Target, the Rho-binding antiterminator from Burkholderiales: MSDFSIDLVSDVQCEHLLAEISYKGQRLCVLNKEHGNEFIEIEFVDDLYVLSKKIEMKFSLSEFLIVLAKAKEELRLCS

Starting design, a 70-residue minibinder: PPLAGVPRASYKRGRFLVRSRRAARRAERAIRERYLEEDVLGEQVGPTELSVWSYTLAEVREVFEFVRRQ

Predicted structure:
Amino acid sequence: MSDFSIDLVSDVQCEHLLAEISYKGQRLCVLNKEHGNEFIEIEFVDDLYVLSKKIEMKFSLSEFLIVLAKAKEELRLCS
Amino acid sequence: PPLAGVPRASYKRGRFLVRSRRAARRAERAIRERYLEEDVLGEQVGPTELSVWSYTLAEVREVFEFVRRQ
């Protein structure tokens, strides 16, 4: 329904799955729990600005907070 | 596969990196055999990369745990 999407992603250098958030099909940030569920880290993707000049990264704050909360919960549920 | 022809907005995805090409092929085959009649599609999309689609992230997560044990 929203323009945001969440993917579960693995990385060979990470023990746990990551949650990747995209906006309108373009990667925005990735969450990891390599330091545990109590210290989830977010990393914003640098290449998002190189890939598109037409996608304005401007969206509802409340909608983004909802997506972050969902991604955090989905990540918490991973082993 | 049950997800064939379903719009992308109707399913969730996981992208899984494995340690070798052989492991990716083994995982793809194992997913196909284990989830044959379920709403799961697993596909090798690169030498060491699998994509998994399902209607829920919970099922994608379960598939990852299955793949990890292979």

The site centred on a target strand running from Ile6 to Asp11, along with the following loop through Leu17, nearby Glu20 and Arg27, and a helix and tail spanning Glu74 to Ser79. The binder's first strand lay along the target strand, while its second helix covered a largely hydrophobic patch around target Leu8 and Leu17. Both chains had a leucine at position 17, so keep the two apart. All structures and binding effects here were computed, and only experiments could confirm them. The starting design served as the first lead.

Carrying p.Phe16Val, the binder was predicted to bind far worse than the starting design. Phe16, on its first strand, had rested against target Leu17, and with valine no reliable binding arrangement emerged. The large ring may have helped seat this version of the binder, although there were no dependable new contacts to compare.

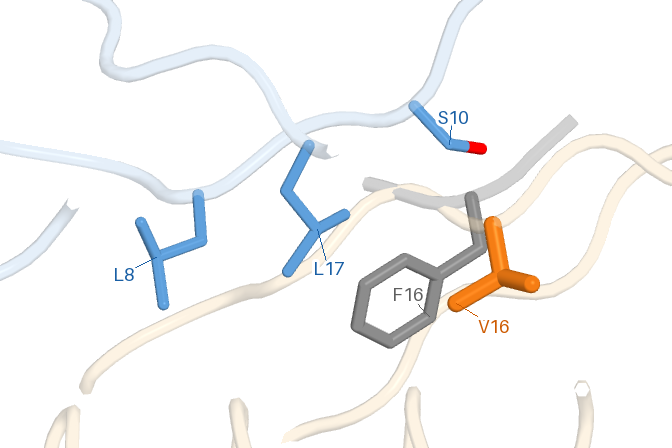
Substitution p.Phe16Val near target Leu8, Ser10 and Leu17, with the old side chain gray, the new one orange and target residues blue. Dashes in these pictures mark polar contacts in a single prediction; a bond that most other predictions lack is treated as absent in the text.

The p.Leu17Pro substitution appeared detrimental to predicted binding. The backbone of binder Leu17 had hydrogen-bonded to target Ser10, whereas the mutant could not be placed with confidence. Proline has no amide hydrogen to donate and restricts backbone shape, so it probably suited this strand poorly.

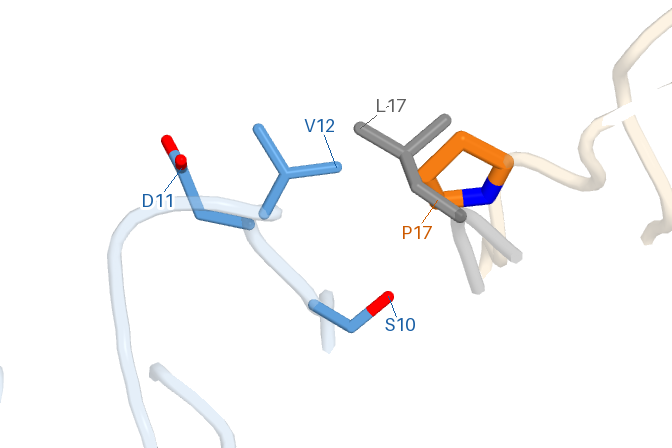
Substitution p.Leu17Pro beside target Ser10, Asp11 and Val12.

What p.Glu37Gly produced was tighter predicted binding, and this mutant became the current lead. Neither glutamate nor glycine at this binder loop position kept up any contact with the target. The change removed a charge and allowed more backbone freedom, but the contacts did not explain the gain.

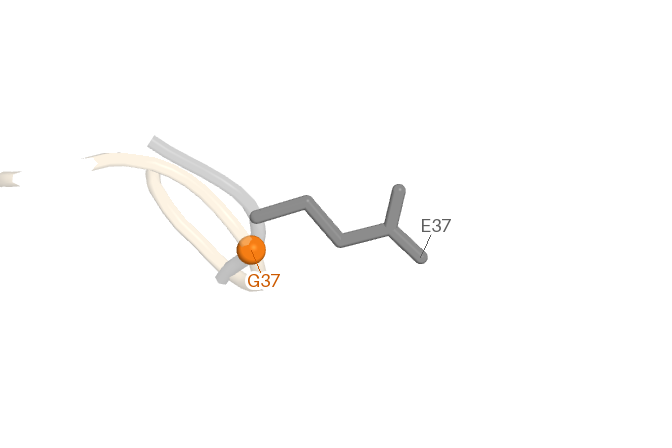
Substitution p.Glu37Gly, with no target residue close enough to draw.

The binder with p.Phe64Leu was predicted to outbind the current lead by a wide margin, and replaced it. On the second helix, Phe64 had touched target Ser10 and Leu17; leucine instead lay against target Leu8 and Leu17. The binder's strand adjusted too: its Phe16 moved from target Leu17 to Ser10, while its Leu17 gained packing against Val9 and now bonded to Ser10 backbone to backbone. The smaller, more flexible side chain may have fitted better among the target's leucines, letting the strands pair more fully.

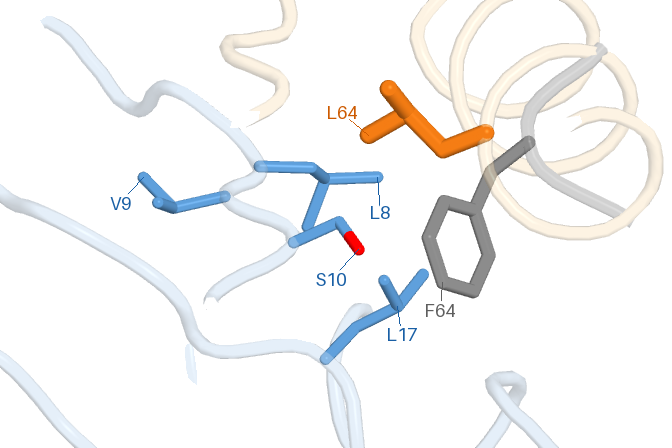
Substitution p.Phe64Leu among target Leu8, Val9, Ser10 and Leu17.

The double substitution p.Leu17Gln/p.Arg19Leu sharply reduced computed affinity. Binder Leu17 had lain against target Val9 and Asp11 and paired with the Ser10 backbone, but glutamine only grazed Ser10 and Val12. Binder position 19 touched target Val12 with either residue, and binder Arg68 lost its packing on Ser10. Disrupted strand pairing was a plausible cause, though neither substitution was tested alone.

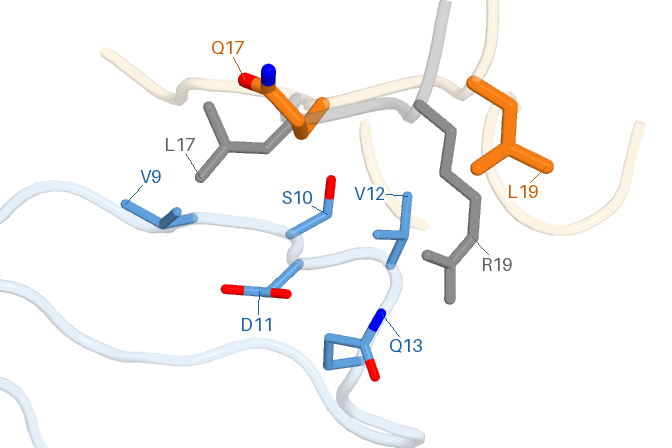
Substitutions p.Leu17Gln/p.Arg19Leu along target Val9 to Gln13.

When p.Tyr11Leu was introduced, the model showed tighter binding, and the substitution joined the current lead. This binder loop position had no lasting target contact before or after. Elsewhere, binder Glu65 gained packing against target Ser79, and binder Arg68 shifted its packing from target Ser10 to Leu17. The benefit was therefore presumably indirect.

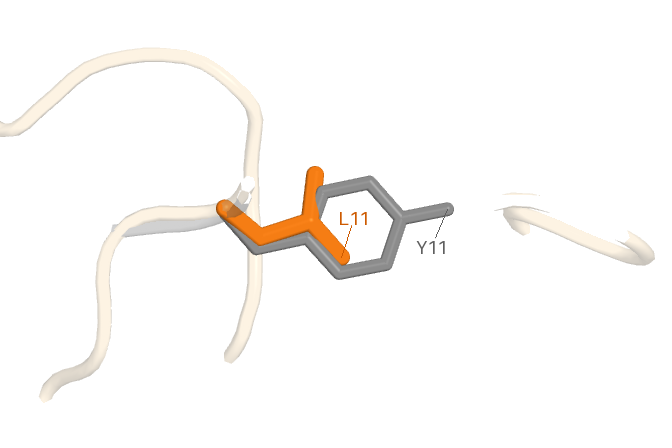
Substitution p.Tyr11Leu, with no target residue near enough to show.

Carrying p.Val18Glu, the binder was expected to bind far worse than the current lead. Its loop residue Val18 had only brushed target Val12, yet the mutant had no trustworthy placement on the target. So faint a contact hardly explained the loss. Perhaps a charged side chain disturbed the binder's own structure just beyond the pairing strand.

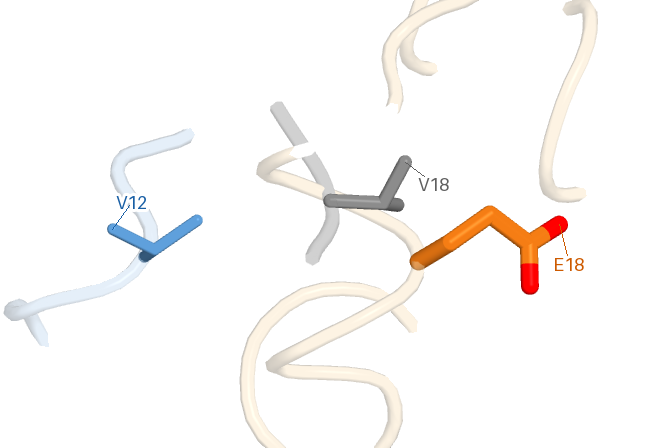
Substitution p.Val18Glu near target Val12.

The pair p.Phe16Val/p.Gly42Val appeared beneficial to modelled binding, and both were carried forward. Binder Phe16 had pressed on target Ser10, which valine scarcely reached, while position 42, on the binder's second strand, had no steady target contact either way. Binder Leu17 added a backbone bond with target Val12 and binder Leu64 spread onto Val9 and Ser10, although Glu65 lost its packing on target Ser79. Recall that p.Phe16Val alone had fared very badly in the starting design. Either Val42 or the intervening substitutions could have made the difference, so neither member of the pair could take the credit.

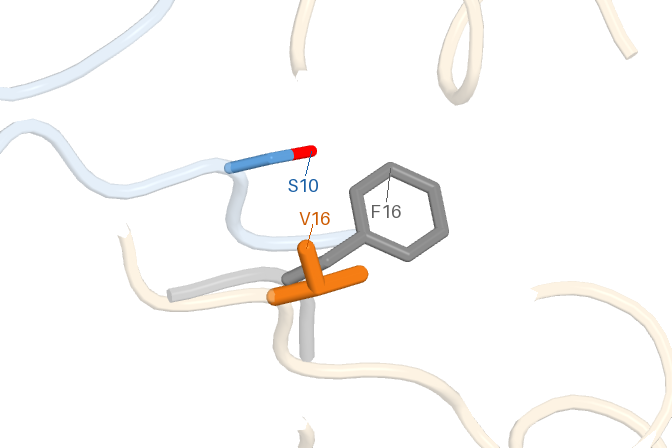
Substitution p.Phe16Val beside target Ser10.

What p.Leu17His produced was essentially unaltered predicted binding, so the current lead stayed. Histidine kept the backbone pairing with target Ser10 but gave up leucine's backbone bond with Val12 and its packing on Val9 and Asp11. Binder Val16 meanwhile settled against Ser10. Set beside the proline and glutamine mutants, this suggested that the bond to Ser10 mattered more than having leucine itself.

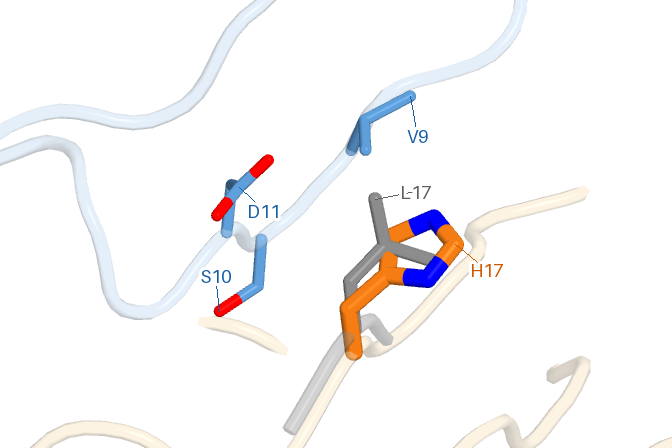
Substitution p.Leu17His alongside target Val9, Ser10 and Asp11.

The binder with p.Arg61Ile underperformed the current lead in predicted binding. Isoleucine preserved this helix position's packing on target Leu8, Leu77 and Cys78, but could not form the salt bridge with Glu74. Binder Arg13 also lost its packing on target Asp7 and backbone bond with Leu8, and binder Leu57 left Ile6, despite new contacts elsewhere. Arginine probably suited this spot because it offered both a hydrocarbon stem for packing and a charged tip for the glutamate.

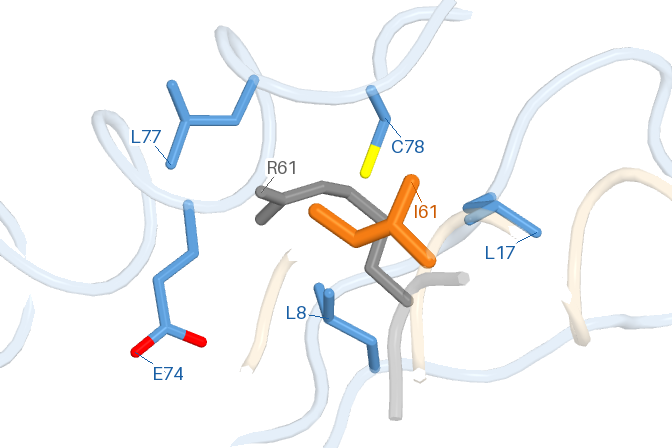
Substitution p.Arg61Ile facing target Leu8, Leu17, Glu74, Leu77 and Cys78.

The double substitution p.Leu64Gln/p.Arg68Val greatly reduced predicted affinity. Binder Gln64 still touched target Ser10 and Leu17, but traded packing on Leu8 and Val9 for a hydrogen bond to the Leu8 backbone. Binder Arg68 had hydrogen-bonded to target Ser10 and the backbones of Asp11, Cys14 and Glu15; valine merely rested on Ser10 and Glu15. Binder Arg13 also lost its hold on target Asp7 and Leu8, though Arg15 picked up a salt bridge with Asp7. A polar amide in the hydrophobic patch, the missing loop bonds, or both could have been responsible.

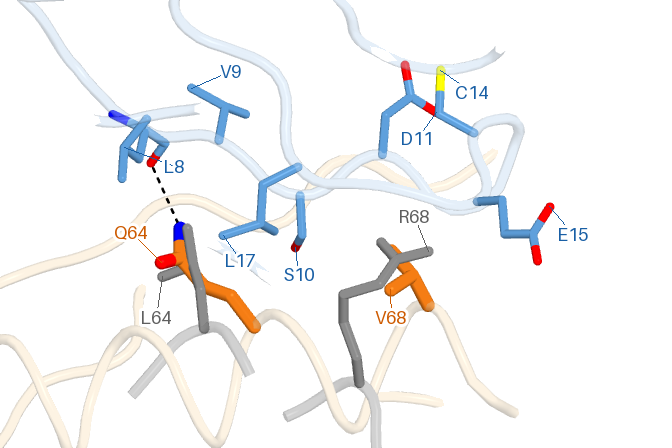
Substitutions p.Leu64Gln/p.Arg68Val with target Leu8 to Asp11, Cys14, Glu15 and Leu17.

When p.Pro7Asp was introduced, computed binding held about steady, and the substitution was not kept. Neither residue in this binder loop made a persistent target contact, which was consistent with its tolerating such different chemistry.

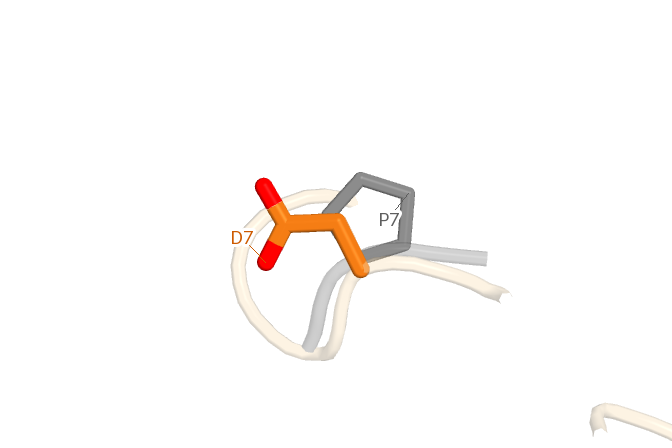
Substitution p.Pro7Asp, with no target residue within drawing distance.

Carrying p.Arg13Gln, the binder was predicted to bind much like the current lead, which was retained. Glutamine replaced the salt bridge to target Asp7 with a hydrogen bond, keeping both the packing on Asp7 and the backbone pairing with Leu8. A positive charge thus seemed dispensable at this strand position when those contacts survived.

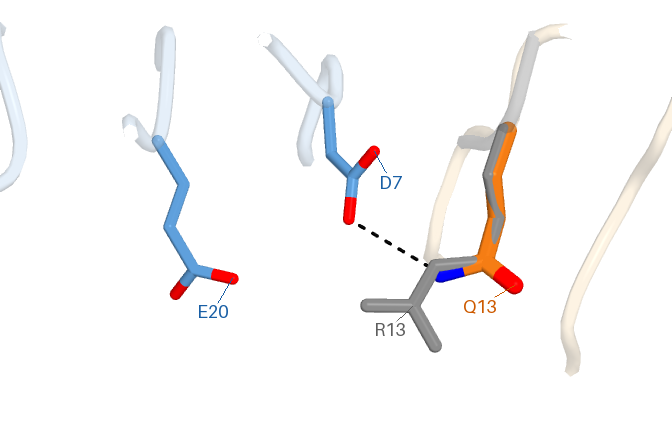
Substitution p.Arg13Gln near target Asp7 and Glu20.

The pair p.Arg15Asn/p.Glu65His appeared detrimental to computed binding. Binder Asn15 kept the backbone bonds with target Leu8 and Ser10 and avoided arginine's like-charge approach to Arg27, but lost the Glu20 salt bridge and Val9 packing. Binder His65 retained a bond to the target Ser79 backbone, lost glutamate's other bond to that residue, and lay against target Leu17, Cys78 and Ser79. Binder Arg68 came away from target Leu17. The losses at position 15 may have contributed, but the two effects could not be separated.

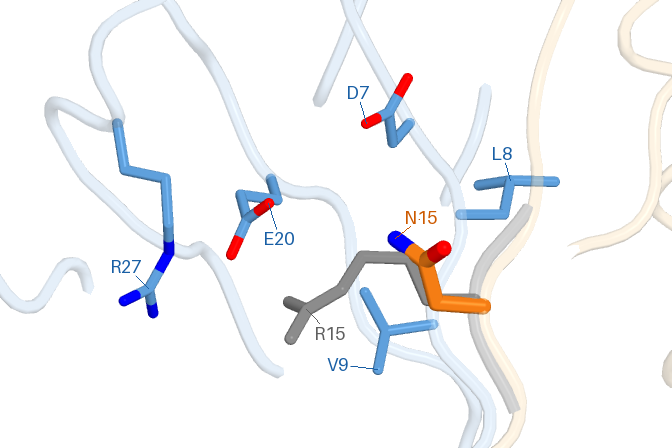
Substitution p.Arg15Asn with target Asp7, Leu8, Val9, Glu20 and Arg27.

What p.Arg15Pro produced was weaker modelled binding. Proline still touched target Val9 and paired with Ser10, but the backbone bond with Leu8 and the salt bridge with Glu20 disappeared. Binder Arg13 lost its own bond with Leu8 and its packing on Asp7, and binder Leu17 left Val9. Proline's missing amide hydrogen probably loosened this end of the strand pairing, beyond what added packing by binder Val16 and Glu65 could offset.

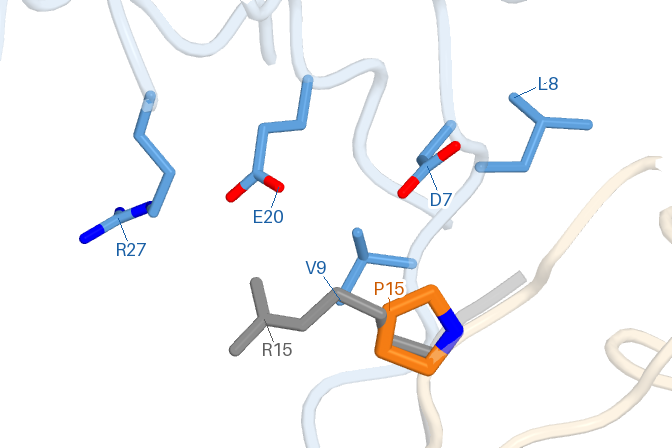
Substitution p.Arg15Pro opposite target Asp7, Leu8, Val9, Glu20 and Arg27.

The binder with p.Arg19Gln roughly matched the current lead in predicted binding and was not adopted. Both side chains leaned on target Val12, as leucine had earlier, suggesting that this loop contact did not depend on charge.

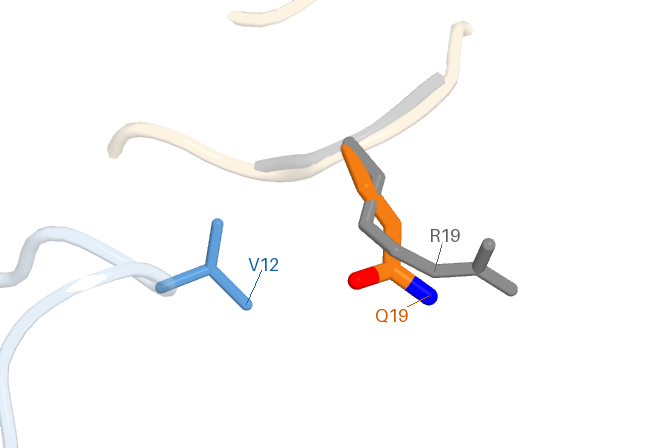
Substitution p.Arg19Gln beside target Val12.

The best design overall carried p.Tyr11Leu/p.Phe16Val/p.Glu37Gly/p.Gly42Val/p.Phe64Leu. Its interface was modelled with confidence, and it was predicted to bind far better than the starting design.

Its sequence was: PPLAGVPRASLKRGRVLVRSRRAARRAERAIRERYLGEDVLVEQVGPTELSVWSYTLAEVREVLEFVRRQ

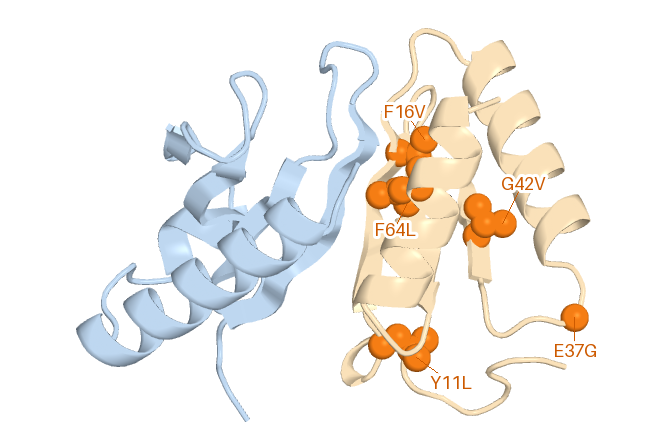
The whole final complex, with the target pale blue, the binder pale orange and side chains that differ from the start shown as orange spheres.

Taken together, the predictions favored a binder whose positions 13, 15 and 17 paired their backbones with target Leu8, Ser10 and, less critically, Val12. Position 13 accepted arginine or glutamine, and 17 leucine or histidine, while 15 did best with an arginine reaching target Glu20. On the binder's helix, they favored leucine over phenylalanine at 64, alongside the hydrophobic Leu57 and Val60, which were never varied. Arginine at 61 supplied both packing and a charge partner for target Glu74. Binder Glu65 and Arg68 hydrogen-bonded to the target's tail and loop respectively, though each was changed only as part of a pair. The predictions argued against proline in the pairing strand, glutamate at 18 and isoleucine at 61, and, on the less certain evidence of double mutants, against glutamine at 17 or 64.